# A nanobody against glycine cleavage system H protein

The target, glycine cleavage system H protein: MTYYSESHEYVRVEGEFGYIGITDYAQKALGNIVYVDMPEVDDEVTAGEDFGAVESVKAASDLTSPVSGTVVEVNDALADRPALINEDAAANWLIKVKLADLSELDALMNEEDYLATVQ

The starting nanobody, numbered sequentially rather than by an antibody scheme: QVQLQESGGGLVQAGGSLRLSCATSTHTISKYTMAWFRQAPGKEREFVAVLLKFSGRTDYANSVKNRFTISRDNAKNTVYLQMNSLKPEDTAVYYCAAEERSIRRLLPEEVANWGQGTQVTVSS

Predicted complex (target, then binder):
């Protein structure tokens, strides 16, 4: 099940883990992504606080975490090929976290509600 | 907004070393991308080094690679620039910069917060 924030981050929940990335809407708005700044494994992320960033040819944007947790994996493919996010934002997540508090999902949108906000 | 204070500049002979410091009492430096720029007489302010706020990864201008090192000490709320193997062409006013966004390709015109600068003079 994938949940969405108003700031255009998603979390795909699989068991106790969440895969965090930016939405297809966000990557289109940013344009060609040339760099990502990601936390390291074992770093903590907190819902509502910035956890990383993407830099495109047009802009740079800090990314707000939709959930709290401990980083267990960073998507190393994006270090070499950040434009994979432009190719498929849903498949090319930035970090995988062990979720600290599942109740935080209640503050997020499902896909239908999110798509209604971005038209 | 962020009050940045540089120190550690001075006169040094070619081949020598200096360490610059940049501190603030008003903000937490780990929440910023921190950078060093320099401005030689008659030239525009140019990029020297950057330290990204999330990863802590660093990047450098080609002219200073392998000679200069940017680092951060969060306990002292201070960013450093270690300058080794100094050359006369390194003579400049060095400025500390703080940027809220994580951005590796930081341009001088994009910087929101500058220190007042510290003079480094390298004699031949």
């Amino acid at each position: 099940m994938t949940y969405y924030s108003e700031s255009h981050e998603y979390v795909r929940v699989e068991g106790e883990f969440g895969y965090i990335g930016i939405t297809d809407y966000a990557q289109k708005a940013l344009g060609n992504i040339v760099y990502v700044d990601m936390p390291e494994v074992d770093d903590e992320v907190t819902a509502g606080e910035d956890f990383g960033a993407v830099e495109s040819v047009k802009a740079a944007s800090d990314l707000t975490s939709p959930v709290s947790g401990t980083v267990v994996e960073v998507n190393d493919a994006l270090a070499d090929r950040p434009a994979l996010i432009n190719e498929d934002a849903a498949a090319n997540w930035l970090i995988k976290v062990k979720l600290a508090d599942l109740s935080e999902l209640d503050a997020l949108m499902n896909e239908e509600d999110y798509l209604a906000t971005v038209q | 907004q962020v009050q940045l204070q540089e120190s550690g500049g001075g006169l040094v002979q070619a081949g020598g070393s200096l360490r610059l410091s940049c501190a603030t009492s008003t903000h937490t430096i780990s929440k910023y991308t921190m950078a060093w720029f320099r401005q030689a007489p008659g030239k525009e302010r140019e990029f020297v080094a950057v330290l990204l706020k999330f990863s802590g990864r660093t990047d450098y201008a080609n002219s200073v690679k392998n000679r200069f090192t940017i680092s951060r000490d969060n306990a002292k709320n201070t960013v450093y620039l270690q300058m080794n193997s100094l050359k006369p062409e390194d003579t400049a006013v060095y400025y500390c910069a703080a940027e809220e966004r994580s951005i590796r390709r930081l341009l001088p015109e994009e910087v929101a917060n500058w220190g007042q600068g510290t003079q480094v003079t390298v004699s031949s």

Every structure and every effect on binding described here is a computed prediction, with no laboratory measurement behind it.

## The binder's loops at target Asp37 and Ala60

Would you say S55G+I103L pushes the binder's affinity up or down? Down, by prediction. In CDR2, Ser55 hydrogen-bonds to the target's Asp37 through both backbone and side chain. Glycine keeps the backbone bond and adds one to the target's Met38, but has no hydroxyl to offer. In CDR3, Ile103 rests against the target's Ala60, whereas leucine only grazes Ala60 and Glu55. Either loss could matter, and the starting design remains our template.

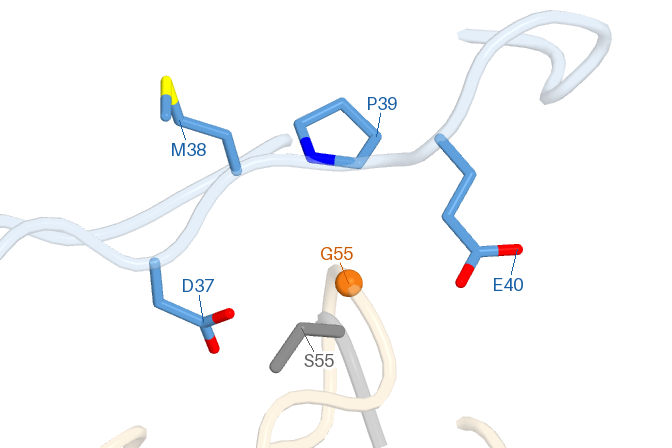
S55G beside target Asp37, Met38, Pro39 and Glu40, with the old side chain in gray, the new in orange and target residues in blue. In every panel, a dashed line is a polar contact in that particular model; the text counts only contacts that most of the models share.

What does R101K+S102G+I103R do to affinity for the target? It raises it in the model. Arg101 hardly reached the target, but Lys101 lies against its Ala60 and hydrogen-bonds to that residue's backbone. Gly102 gives up serine's contacts with target Asp37 while keeping the backbone bond to Asp62. Arg103 retains target Ala60 and adds Glu55, a plausible neighbor for a positive charge. We cannot divide the credit, and all three substitutions pass into the new template.

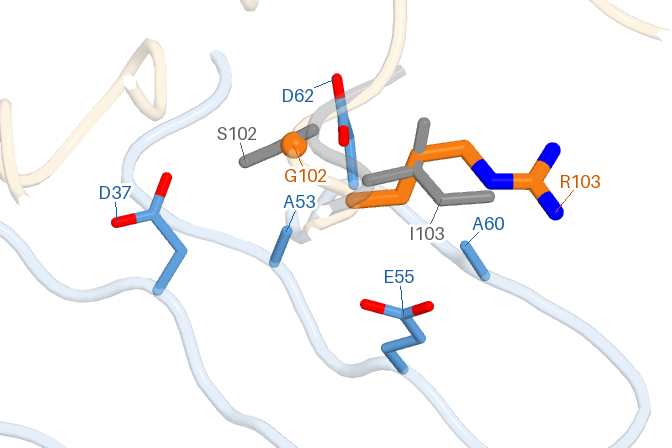
S102G and I103R with target Asp37, Ala53, Glu55, Ala60 and Asp62.

G102H+R105Y: good idea or bad idea for binding? Bad idea, as predicted binding drops steeply. In the template, Gly102 and Arg105 make backbone hydrogen bonds to the target's Asp62 and Glu55, respectively. The mutant cannot be placed reliably, so we have no new contacts to read. Histidine may crowd a close approach, and tyrosine removes a positive charge near an acidic surface.

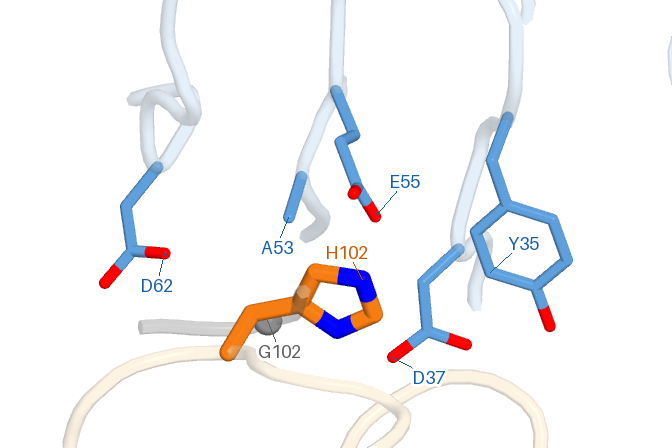
G102H with target Tyr35, Asp37, Ala53, Glu55 and Asp62.

Which way do you think K101L+R105K moves affinity? Far down, the model says, and it finds no convincing binding position. Leucine lacks the amino group with which Lys101 bonds to the target's Ala60. Lysine at 105 preserves the charge near target Glu55, though not arginine's broad, flat tip. Either could be responsible, and we keep the template.

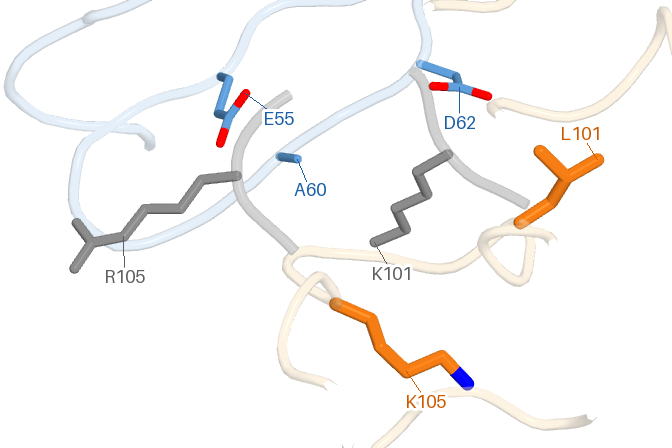
K101L+R105K laid onto the template's pose, near target Glu55, Ala60 and Asp62.

## CDR2 and the target patch from Asp50 to Ala53

What happens to affinity with F54Y+G102A? It is predicted to fall sharply. Phe54 lies across the target's Asp37, Asp50, Phe51, Gly52, Ala53 and Asp62. Tyrosine keeps all of this, reaches Met38 and hydrogen-bonds to Asp62. In CDR3, however, Ala102 touches target Asp37 and loses the backbone bond to Asp62. The bonds from Lys101 to target Ala60 and from Arg104 to target Glu55 also disappear. Perhaps the added methyl group displaces the loop, outweighing anything tyrosine offers.

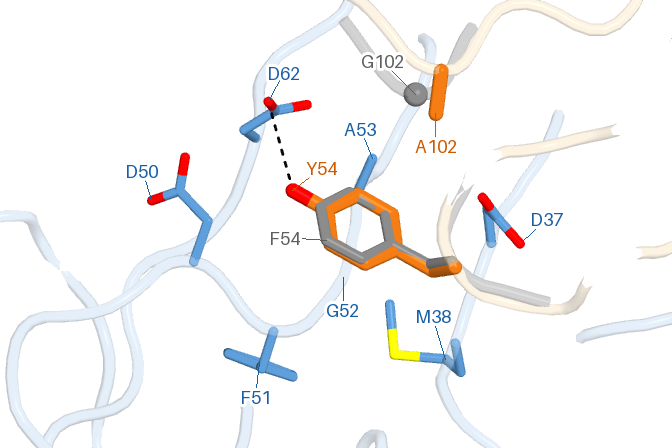
F54Y+G102A with target Asp37, Met38, Asp50 to Ala53, and Asp62.

Is F54L+K101V a good or a bad idea for binding? A bad one, with a large computed loss. The nanobody now sits differently. Leu54 leaves phenylalanine's patch for the target's Arg81, Ala83, Leu84 and Glu87, while Val101 meets target Asn32 and Asn86 instead of Ala60. The move suggests that the ring, the lysine or both help define the original site.

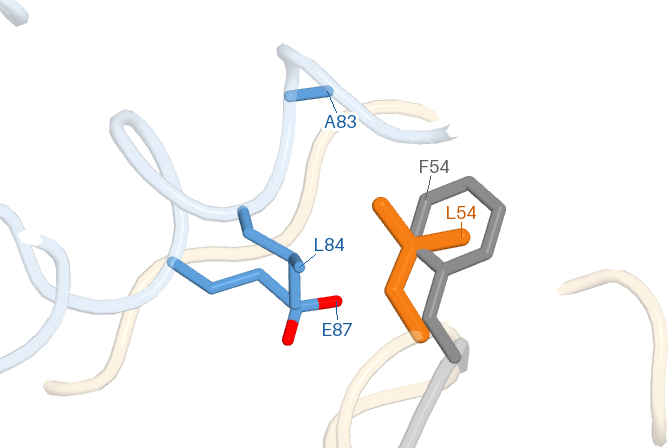
F54L near target Ala83, Leu84 and Glu87, with the template laid onto the new pose.

Up or down: where would you expect F54V+S55V to send affinity? A long way down in the prediction, which yields no dependable arrangement of the pair. Valine is probably too short to cover the surface under Phe54, and at 55 it cannot replace serine's side-chain hydrogen bond to the target's Asp37. Neither substitution is kept.

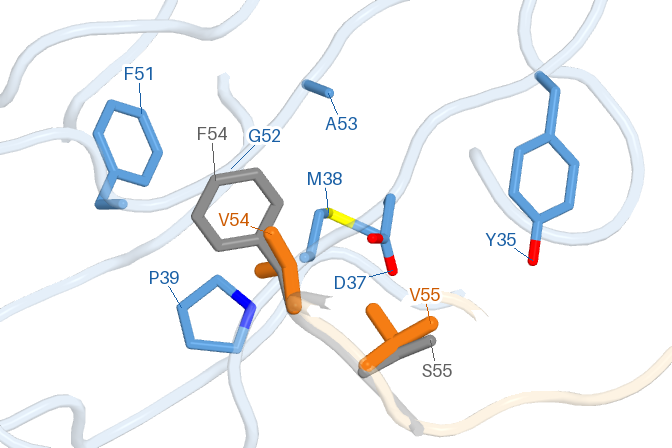
F54V+S55V laid onto the template's pose, with target Tyr35, Asp37 to Pro39, and Phe51 to Ala53.

How does L52G+S55T+R103Y affect affinity? It greatly lowers the modelled affinity and leaves the binding position uncertain. Glycine removes the side chain that Leu52 sets against the target's Tyr35 and Asp37. Threonine keeps a hydroxyl at 55 but adds a branch, and tyrosine replaces Arg103 with a neutral ring beside target Glu55 and Ala60. Each is a plausible cost, but this mutant cannot separate them.

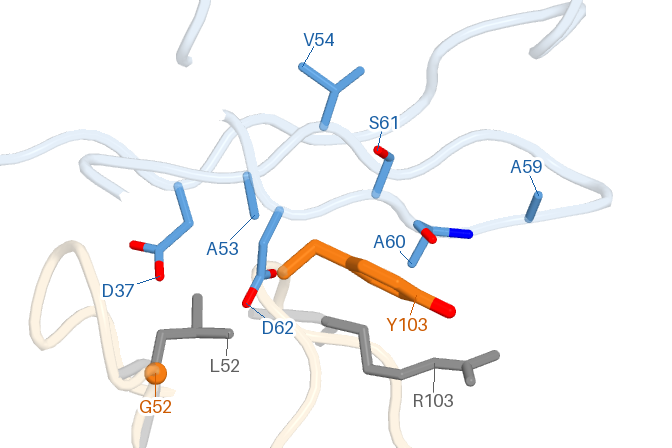
R103Y and L52G laid onto the template's pose, with target Asp37, Ala53, Val54 and Ala59 to Asp62.

## CDR3 beside target Tyr35 and Glu55

How about R104A+R105N, good or bad for binding? Bad, with predicted binding much weaker and no trustworthy placement. Both arginines make backbone hydrogen bonds to the target's Glu55, and Arg104 also leans on its Tyr35. Backbone bonds could in principle survive substitution, so the side chains may contribute through packing, charge or the shape of the loop.

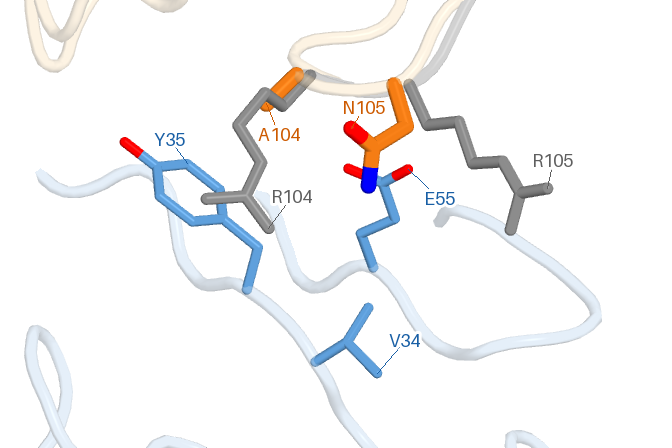
R104A+R105N laid onto the template's pose, near target Val34, Tyr35 and Glu55.

In your view, does S55R+R105A lift affinity or lower it? It lowers it severely, according to the model, which cannot settle on a complex. Net charge is unchanged, so a positive charge is apparently not equally useful everywhere. Arginine may fit poorly where little Ser55 bonds to the target's Asp37, and alanine may fail to support the loop beside target Glu55.

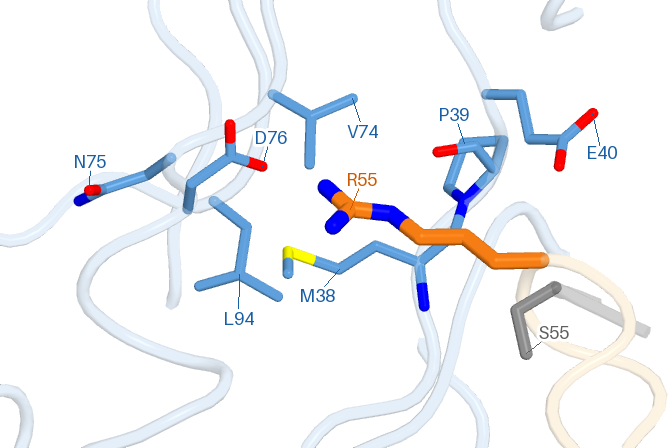
S55R laid onto the template's pose, with target Met38 to Glu40, Val74 to Asp76, and Leu94.

What does K101N+R104L+R105Y do to affinity? The expected affinity plunges, and no credible binding geometry emerges. Asparagine has less reach than Lys101 toward the target's Ala60, while leucine and tyrosine replace the arginines at target Tyr35 and Glu55. All three remove positive charge, which probably suits this acidic site poorly. The template stays.

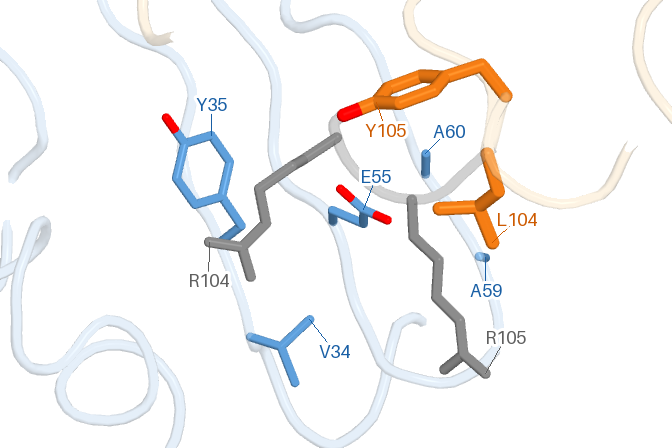
R104L and R105Y laid onto the template's pose, with target Val34, Tyr35, Glu55, Ala59 and Ala60.

## Binder positions 54 and 104 and their neighbors

F54Y+R104H: a good idea for binding, or a bad one? A good one, as predicted affinity rises, and this mutant becomes the template. Tyr54 keeps phenylalanine's contacts, adding the target's Met38 and a hydrogen bond to Asp62, whose carboxylate is a natural partner for a hydroxyl. His104 preserves arginine's packing against target Tyr35 and its backbone bond to Glu55, so a full positive charge seems unnecessary there.

Tyrosine made the same contacts in F54Y+G102A, which points to alanine as the likelier problem in that mutant. Still, neither F54Y nor R104H is tested alone.

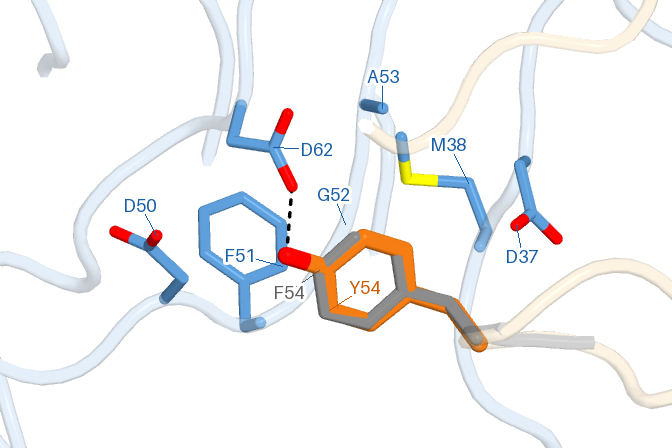
F54Y with target Asp37, Met38, Asp50 to Ala53, and Asp62.

Would you guess that L52F+Y54R+H104D takes affinity up or down? Well down in the calculation, with no reliable fit to the target. Phenylalanine adds bulk where Leu52 meets target Tyr35 and Asp37. Arginine gives up the broadly packed ring of Tyr54, and aspartate at 104 brings a negative charge toward target Glu55. Crowding, lost packing and repulsion are all candidates.

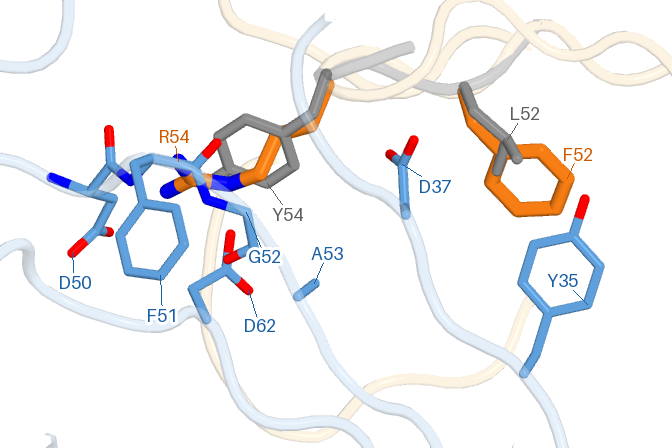
Y54R and L52F laid onto the template's pose, with target Tyr35, Asp37, Asp50 to Ala53, and Asp62.

What becomes of affinity with L52V+Y54R+R105K? Its predicted value falls heavily, and the complex is again unresolved. Valine shortens the side chain facing target Tyr35 and Asp37, and lysine replaces Arg105 near target Glu55. Arginine at 54 might look attractive among the target's aspartates, yet both mutants carrying it fare badly. A ring may matter more than charge there, although the accompanying substitutions cloud that inference.

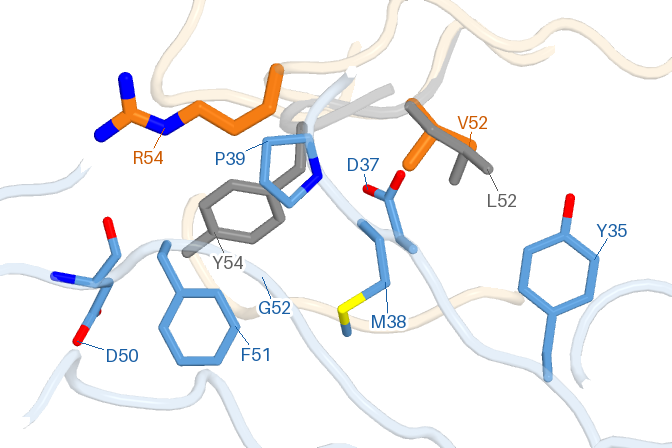
Y54R and L52V laid onto the template's pose, with target Tyr35, Asp37 to Pro39, and Asp50 to Gly52.

And Y54F+H104R+R105E, good idea or bad? Bad, with a large drop in modelled binding. Phe54 loses tyrosine's contact with target Met38 and its hydrogen bond to Asp62, while Arg104 makes the same contacts as histidine. Glu105 loses the backbone bond to the target's Glu55 and only brushes it, although Arg103 gains contact there.

The first two substitutions simply restore the previous template, leaving R105E as the only difference from it. Since the drop is larger than the gain being undone, repulsion between the two glutamates is a reasonable suspect.

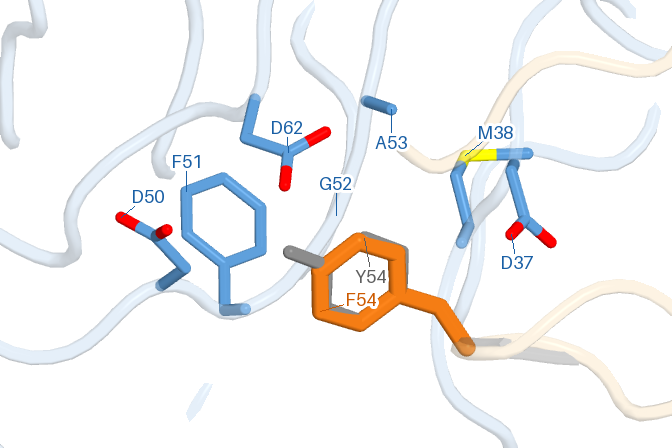
Y54F with target Asp37, Met38, Asp50 to Ala53, and Asp62.

## The interface as a whole

The best design carries F54Y+R101K+S102G+I103R+R104H. It is predicted to bind far better than the starting nanobody, and its interface is modelled with confidence.

Its sequence: QVQLQESGGGLVQAGGSLRLSCATSTHTISKYTMAWFRQAPGKEREFVAVLLKYSGRTDYANSVKNRFTISRDNAKNTVYLQMNSLKPEDTAVYYCAAEEKGRHRLLPEEVANWGQGTQVTVSS

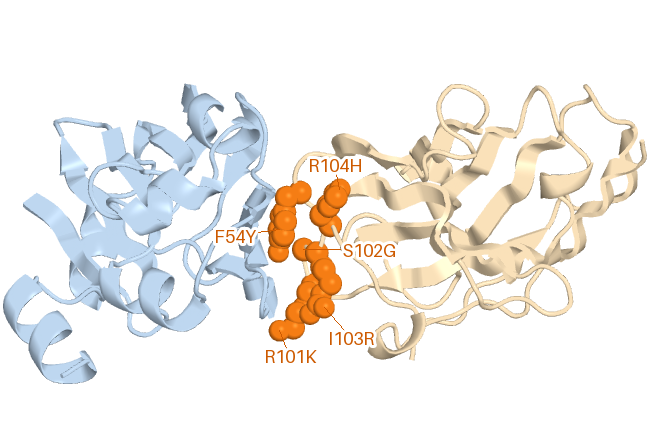
The whole final complex, with the target in pale blue, the binder in pale orange and side chains that differ from the start as orange spheres.

So what does this target want from a binder? In CDR2, the predictions favor an aromatic ring at 54, with tyrosine in the best design, covering the target's Asp50 to Ala53 and bonding to Asp37 and Asp62. Around it, Leu52 supplies medium-sized hydrophobic packing against target Tyr35, the small, polar Ser55 bonds to target Asp37, and Lys53, never varied, forms a salt bridge with target Asp62.

In CDR3, they favor long, positive side chains at 101 and 103 against the target's Ala60. Glycine at 102 allows the backbone bond to target Asp62, which serine also makes but alanine loses. Histidine or arginine at 104 lies against target Tyr35 and joins Arg105 in making backbone bonds to target Glu55.

Because the substitutions come in groups, the warnings are tentative. The predictions argue against removing the ring at 54, putting alanine or histidine at 102, replacing Leu52 or Ser55, and bringing acidic side chains toward the target's Glu55. They also favor leaving Arg105 in place, since every mutant that replaces it, even with lysine, is predicted to bind far more weakly.